User: The target is the RuBisCO chaperone RbcX from Thermosynechococcus vestitus: MDVKHIAKQTTKTLISYLTYQAVRTVIGQLAETDPPRSLWLHQFTSQESIQDGERYLEALFREQPDLGFRILTVREHLAEMVADYLPEMLRAGIQQANLQQRCQQLERMTQVSEANVENSNLETPE

The starting design is a nanobody: EVQLVESGGGLVQPGGSLTLSCAASGSIFSLYDMAWYRQAPGKKRELVAEIGNEGWIIYMDSVKGRFTISRDNAKNSVYLQMNSLRAEDTAVYYCAATFASLEDFLTEHWGQGTLVTVSS

How does it sit on the target?

Model: All structures and binding effects here are computed, not measured, and numbering runs sequentially along each chain. The nanobody covers a mostly helical surface. Its Asp33 in CDR1 forms a salt bridge with target Arg24. In CDR2, Asn53 and Glu50 hydrogen-bond to target Arg24 and His42 respectively, Trp56 lies on target Ile27 and Gly28, and Ile58 meets target Leu39 and His42. Framework Leu47 also touches that histidine. CDR3 residues Ala100, Leu102, Phe105 and Leu106 gather around target Tyr17 and Tyr20.

Each candidate carries swaps in the nanobody and is compared with the parent sequence, the best design so far.

User: What happens with aspartate 33 to glutamine, isoleucine 58 to glutamate and phenylalanine 105 to leucine?

Model: Predicted affinity falls, and no reliable pose emerges. The swaps remove the charge paired with target Arg24, put a charge where isoleucine meets target Leu39, and take a ring away from the target's tyrosines. Any of these could contribute.

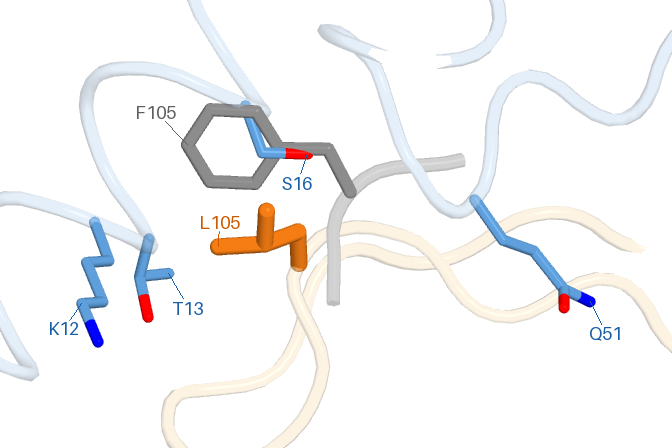
Phenylalanine 105 to leucine, with the old binder overlaid on the new pose: old side chain gray, new one orange, and target Lys12, Thr13, Ser16 and Gln51 blue. Throughout, dashed lines are the polar contacts of just the one model drawn; only those that persist from model to model count as bonds in the text.

User: And glutamate 50 to glycine?

Model: This swap is predicted to be deleterious. Glycine cannot reproduce the glutamate's hydrogen bond and packing with target His42, a plausible cause, although the new pose is uncertain.

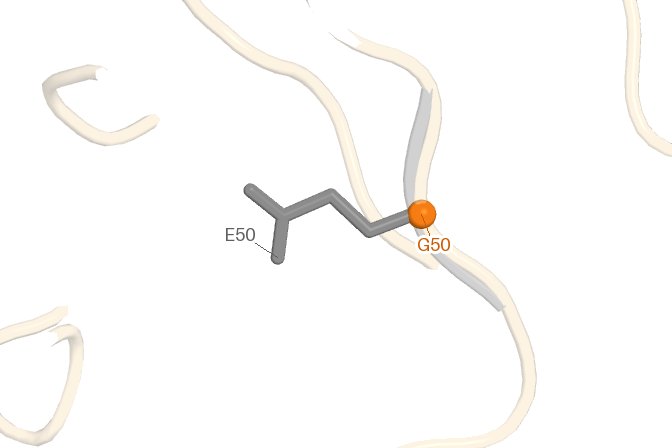
Glutamate 50 to glycine, with the old binder overlaid on the new pose.

User: What about isoleucine 58 to phenylalanine, threonine 98 to valine and serine 101 to leucine?

Model: The candidate is expected to be a weaker binder, and its placement is unclear. In the parent sequence, the two CDR3 residues only graze target Tyr20 and Tyr17. Phenylalanine may crowd target Leu39 and His42, but its effect is not isolated.

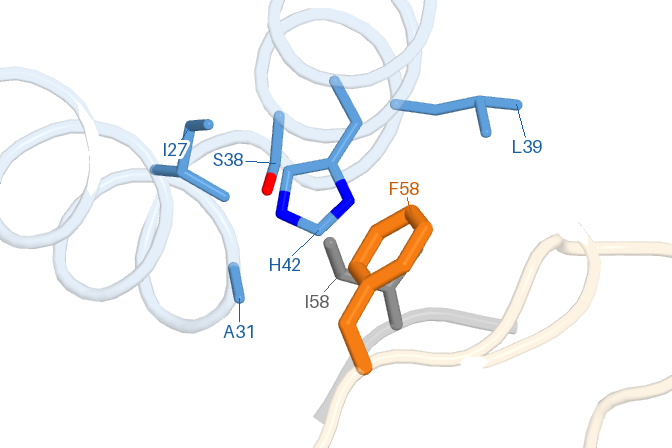
Isoleucine 58 to phenylalanine, with target Ile27, Ala31, Ser38, Leu39 and His42.

User: How does serine 101 to valine fare?

Model: It is predicted to be neutral and is not kept. A faint contact with target Tyr17 fades, while the backbone of binder Leu102 gains a hydrogen bond to target Gln51.

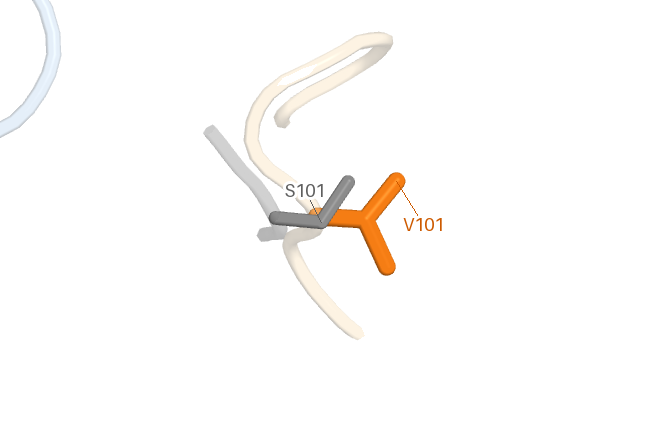
Serine 101 to valine in the nanobody.

User: What about tryptophan 56 to arginine with phenylalanine 99 to arginine?

Model: The pair is predicted to diminish binding and leaves no dependable pose. Binder Phe99 in CDR3 has no stable target contact, whereas Trp56 covers target Ile27 and Gly28. Glycine leaves a helix surface exposed, which probably suits a broad ring better than a flexible, charged chain, though either swap could be responsible.

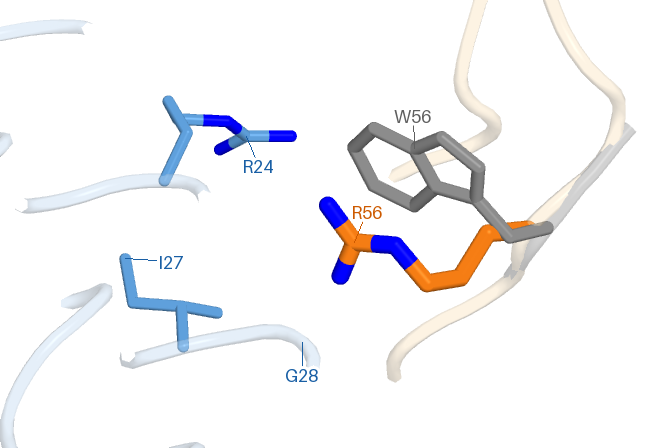
Tryptophan 56 to arginine, with target Arg24, Ile27 and Gly28 and the old binder overlaid on the new pose.

User: And glutamate 54 to alanine with isoleucine 58 to leucine?

Model: Predicted affinity rises, and this becomes the parent sequence. Binder Leu58 keeps the contacts with target Leu39 and His42 and adds Ala31, Pro35 and Ser38. Leucine branches farther from the backbone than isoleucine, which may fit this patch better. Binder Glu50 gains a salt bridge to target Arg24 and stops packing against His42, while binder Asn53 loses its hydrogen bond to that arginine. CDR2 position 54 has no lasting contact before or after, but an indirect contribution remains possible.

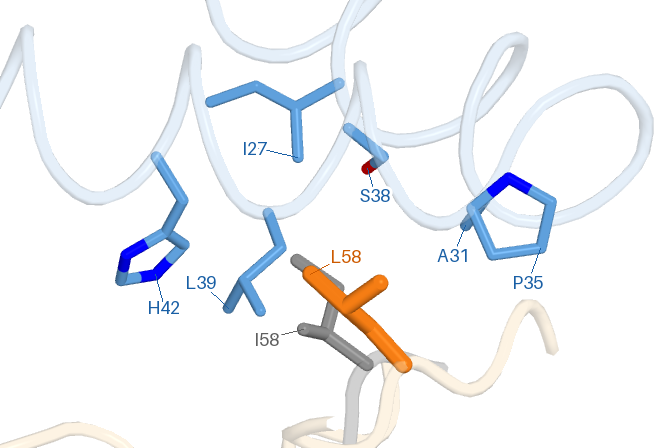
Isoleucine 58 to leucine, with target Ile27, Ala31, Pro35, Ser38, Leu39 and His42.

User: What follows from tryptophan 56 to arginine, threonine 98 to glutamate and leucine 102 to isoleucine?

Model: Predicted affinity falls sharply, with no trustworthy pose. The ring covering target Ile27, Gly28 and Ala31 is gone, a charge replaces the threonine near target Tyr20, and the side chain against target Thr13 and Tyr17 changes shape. Their separate costs are unknown.

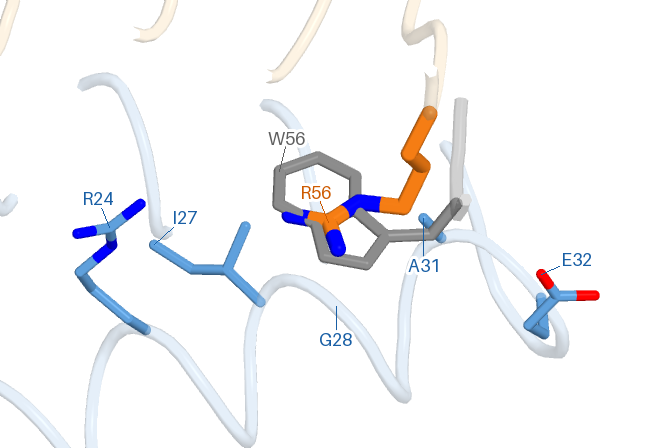
Tryptophan 56 to arginine, with target Arg24, Ile27, Gly28, Ala31 and Glu32.

User: How about leucine 58 to isoleucine and leucine 106 to isoleucine?

Model: Together they are predicted to be deleterious. Binder Ile58 picks up target Ile27 but loses Ala31, Pro35 and Ser38. Binder Ile106 retains target Ile50 and Gln51, adding Tyr20 and a backbone hydrogen bond to Gln51. Other contacts shift both ways. The result fits a preference for leucine at 58 without proving it.

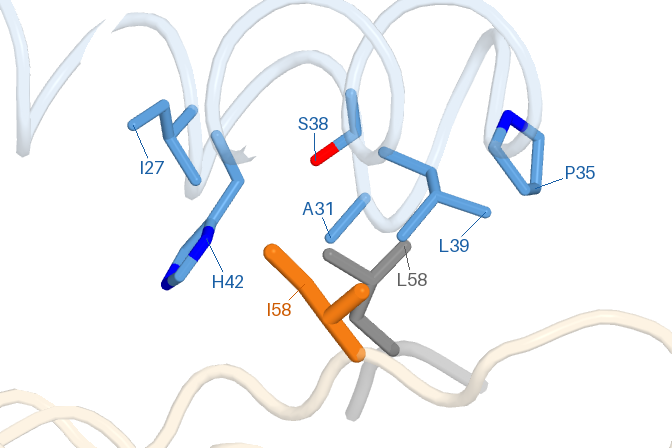
Leucine 58 to isoleucine, with target Ile27, Ala31, Pro35, Ser38, Leu39 and His42.

User: What does serine 101 to valine do in the current parent sequence?

Model: Predicted affinity is about unchanged, so serine stays. Either residue only brushes target Tyr17. Binder Phe99 gains contacts with target Tyr20 and Gln21 while binder Ala100 loses its packing on Tyr20, with no evident net benefit.

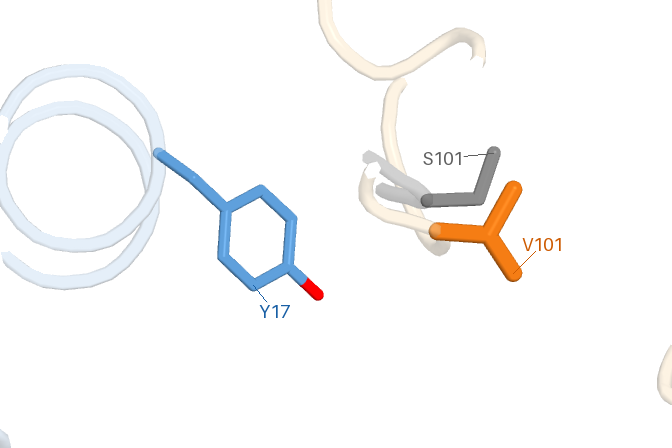
Serine 101 to valine, with target Tyr17.

User: And tryptophan 56 to tyrosine with threonine 98 to valine?

Model: This candidate is expected to be a weaker binder. Its Tyr56 still covers target Ile27, Gly28 and Ala31 and adds a hydrogen bond to Arg24. Its Val98 grazes target Tyr20 as threonine does, and its Leu102 gains target Leu14. These contacts do not explain the decline.

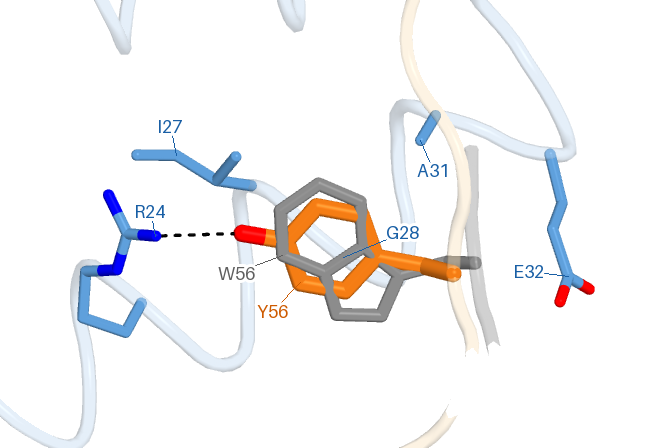
Tryptophan 56 to tyrosine, with target Arg24, Ile27, Gly28, Ala31 and Glu32.

User: What about leucine 58 to glutamine alone?

Model: It is predicted to diminish binding greatly, and the nanobody can no longer be placed with confidence. Leucine rests against target Ala31, Pro35, Ser38, Leu39 and His42. Glutamine is similar in size, but burying its amide on this largely nonpolar patch probably sacrifices hydrogen bonds to water without replacing them.

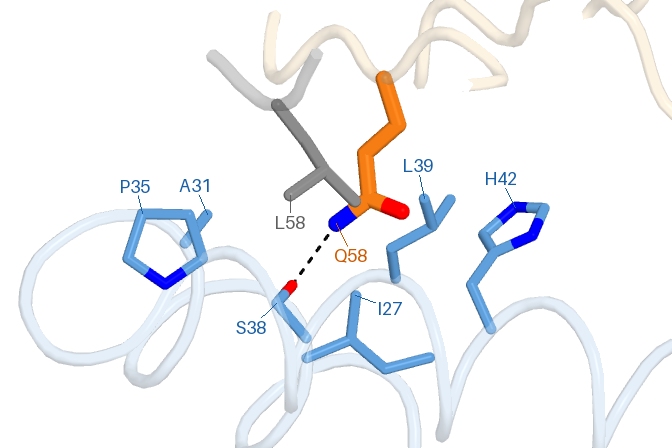
Leucine 58 to glutamine, with target Ile27, Ala31, Pro35, Ser38, Leu39 and His42.

User: How do glycine 52 to alanine, asparagine 53 to serine and serine 101 to threonine fare?

Model: They are predicted to boost binding, and all three enter the parent sequence. Neither CDR2 position holds a steady target contact before or after, and binder Thr101 skims target Tyr17 as serine does. Binder Trp56 even loses target Ala31. The contacts offer no explanation, though the swaps might favor a suitable loop shape.

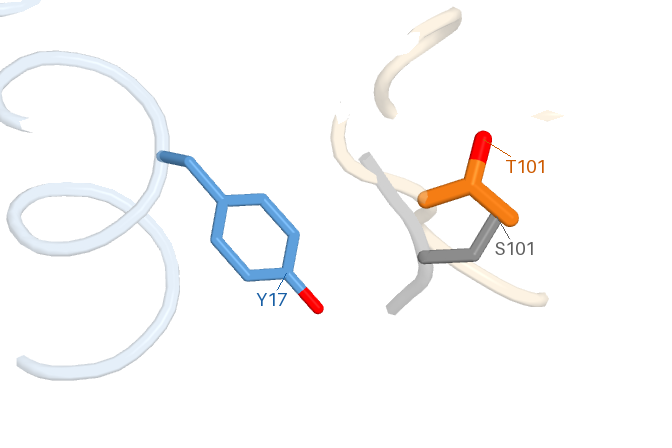
Serine 101 to threonine, with target Tyr17.

User: And phenylalanine 99 to leucine?

Model: The swap is predicted to be slightly beneficial and is carried forward. Neither side chain consistently touches the target, so the effect may be indirect. Nearby, binder Phe105 trades target Tyr17 for Ile50, which binder Leu106 releases.

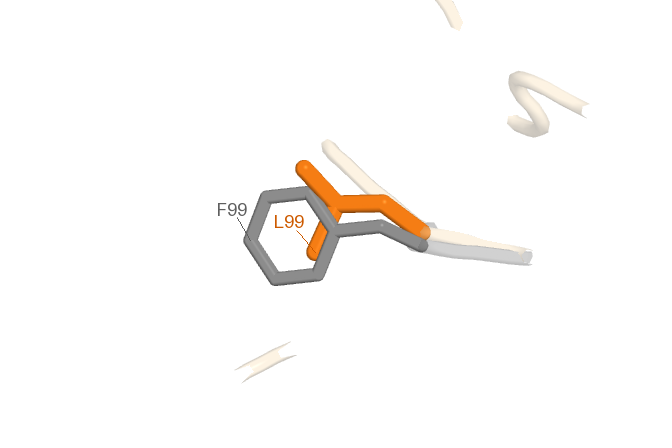
Phenylalanine 99 to leucine in the nanobody.

User: What about tryptophan 56 to arginine, leucine 58 to isoleucine and leucine 106 to proline?

Model: This is expected to be a much weaker binder, and its pose is unreliable. The swaps alter residues resting on target Arg24, Ile27 and Gly28, on the Leu39 patch, and on Tyr20. Proline also restricts the backbone and could distort CDR3, but no single cause can be assigned.

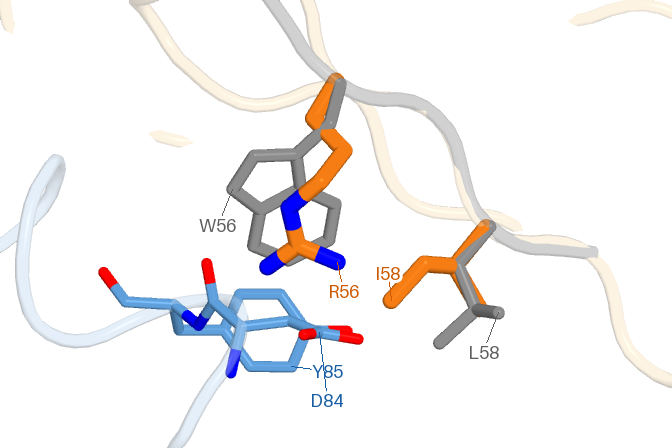
Leucine 58 to isoleucine and tryptophan 56 to arginine, with target Asp84 and Tyr85 and the old binder overlaid on the new pose.

User: What happens with leucine 58 to threonine and phenylalanine 105 to tryptophan?

Model: Predicted affinity falls steeply, without a convincing pose. Threonine is shorter and more polar than the leucine on the target's Leu39 patch. Tryptophan may be too bulky where phenylalanine fits among target Ser16, Tyr20, Ile50 and Gln51. Either or both could matter.

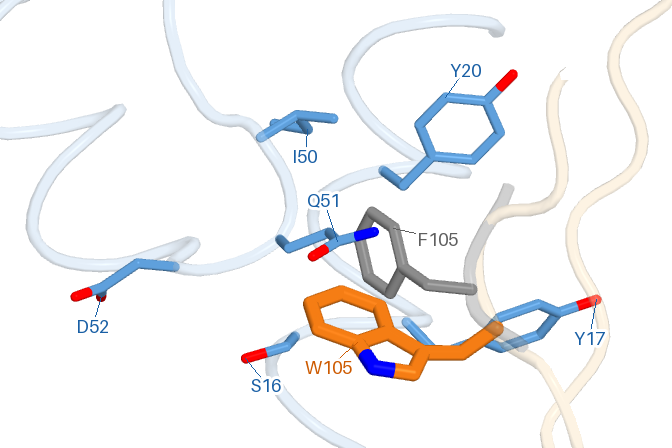
Phenylalanine 105 to tryptophan, with target Ser16, Tyr17, Tyr20, Ile50, Gln51 and Asp52.

User: And aspartate 104 to glutamine?

Model: It is predicted to be neutral, so the parent sequence stands. This CDR3 position has no persistent target contact with either side chain. Elsewhere, binder Met60 gains target Leu39, while binder Leu102 loses target Thr13 and Leu14.

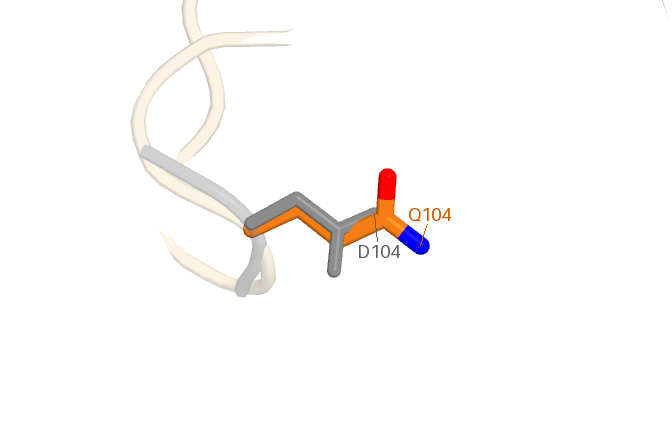
Aspartate 104 to glutamine in the nanobody.

User: How about leucine 106 to tryptophan?

Model: Predicted affinity stays about level, and leucine is retained. The tryptophan lies against target Gln51 instead of Tyr20. Binder Phe105 and Asp33 gain packing on target Tyr17 and Arg24 respectively, while binder Leu102 loses target Thr13 and Leu14. These changes may offset one another.

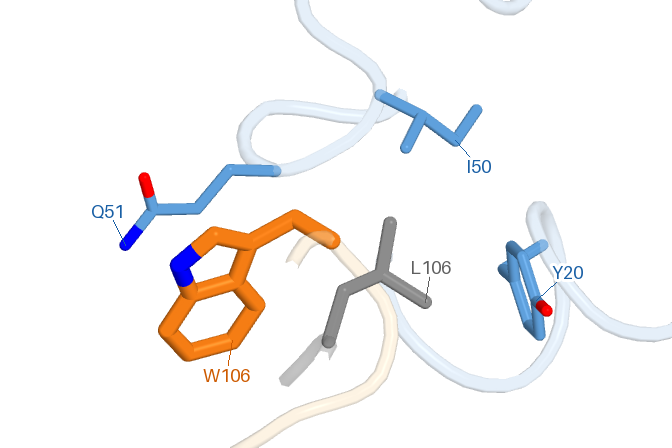
Leucine 106 to tryptophan, with target Tyr20, Ile50 and Gln51.

User: Which design comes out best overall?

Model: The predictions favor this sequence: EVQLVESGGGLVQPGGSLTLSCAASGSIFSLYDMAWYRQAPGKKRELVAEIASAGWILYMDSVKGRFTISRDNAKNSVYLQMNSLRAEDTAVYYCAATLATLEDFLTEHWGQGTLVTVSS

It carries glycine 52 to alanine, asparagine 53 to serine, glutamate 54 to alanine, isoleucine 58 to leucine, phenylalanine 99 to leucine and serine 101 to threonine. It is expected to be a much stronger binder than the starting design, with moderate confidence in the modelled interface.

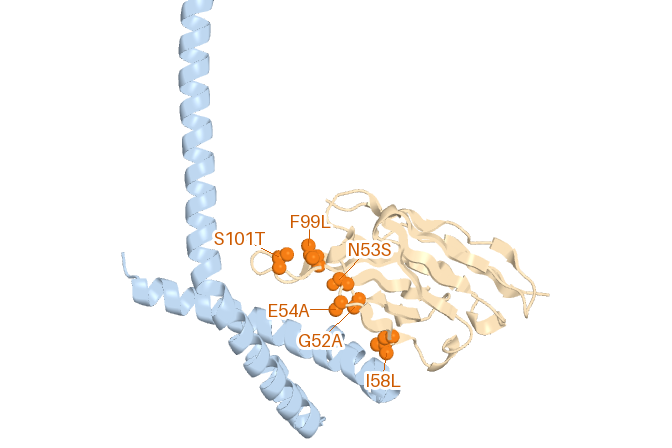
The final complex, with the target pale blue, the binder pale orange and side chains that differ from the start as orange spheres.

User: What does this target want from a binder?

Model: The predictions favor nonpolar packing supported by acidic side chains. Binder Asp33 and Glu50 pair with target Arg24, and binder Glu50 and Leu47 engage target His42. In CDR2, they favor tryptophan at 56 over target Ile27 and Gly28, although it is never swapped alone, and leucine at 58 against target Ala31, Ser38, Leu39 and His42.

In CDR3, the favored design sets Leu102 against target Thr13, Leu14 and Tyr17, with small Ala100, aromatic Phe105 and Leu106 around target Tyr20. Binder positions 101, 104 and 106 tolerate some change, and loop residues with little direct contact can still raise predicted affinity.

The clearest swaps to avoid in the binder are glutamine at 58 and glycine at 50, each predicted to be deleterious alone. Arginine or tyrosine at 56, glutamate, threonine or phenylalanine at 58, and replacements for Asp33 or Phe105 are also disfavored, though that evidence comes only from combined swaps.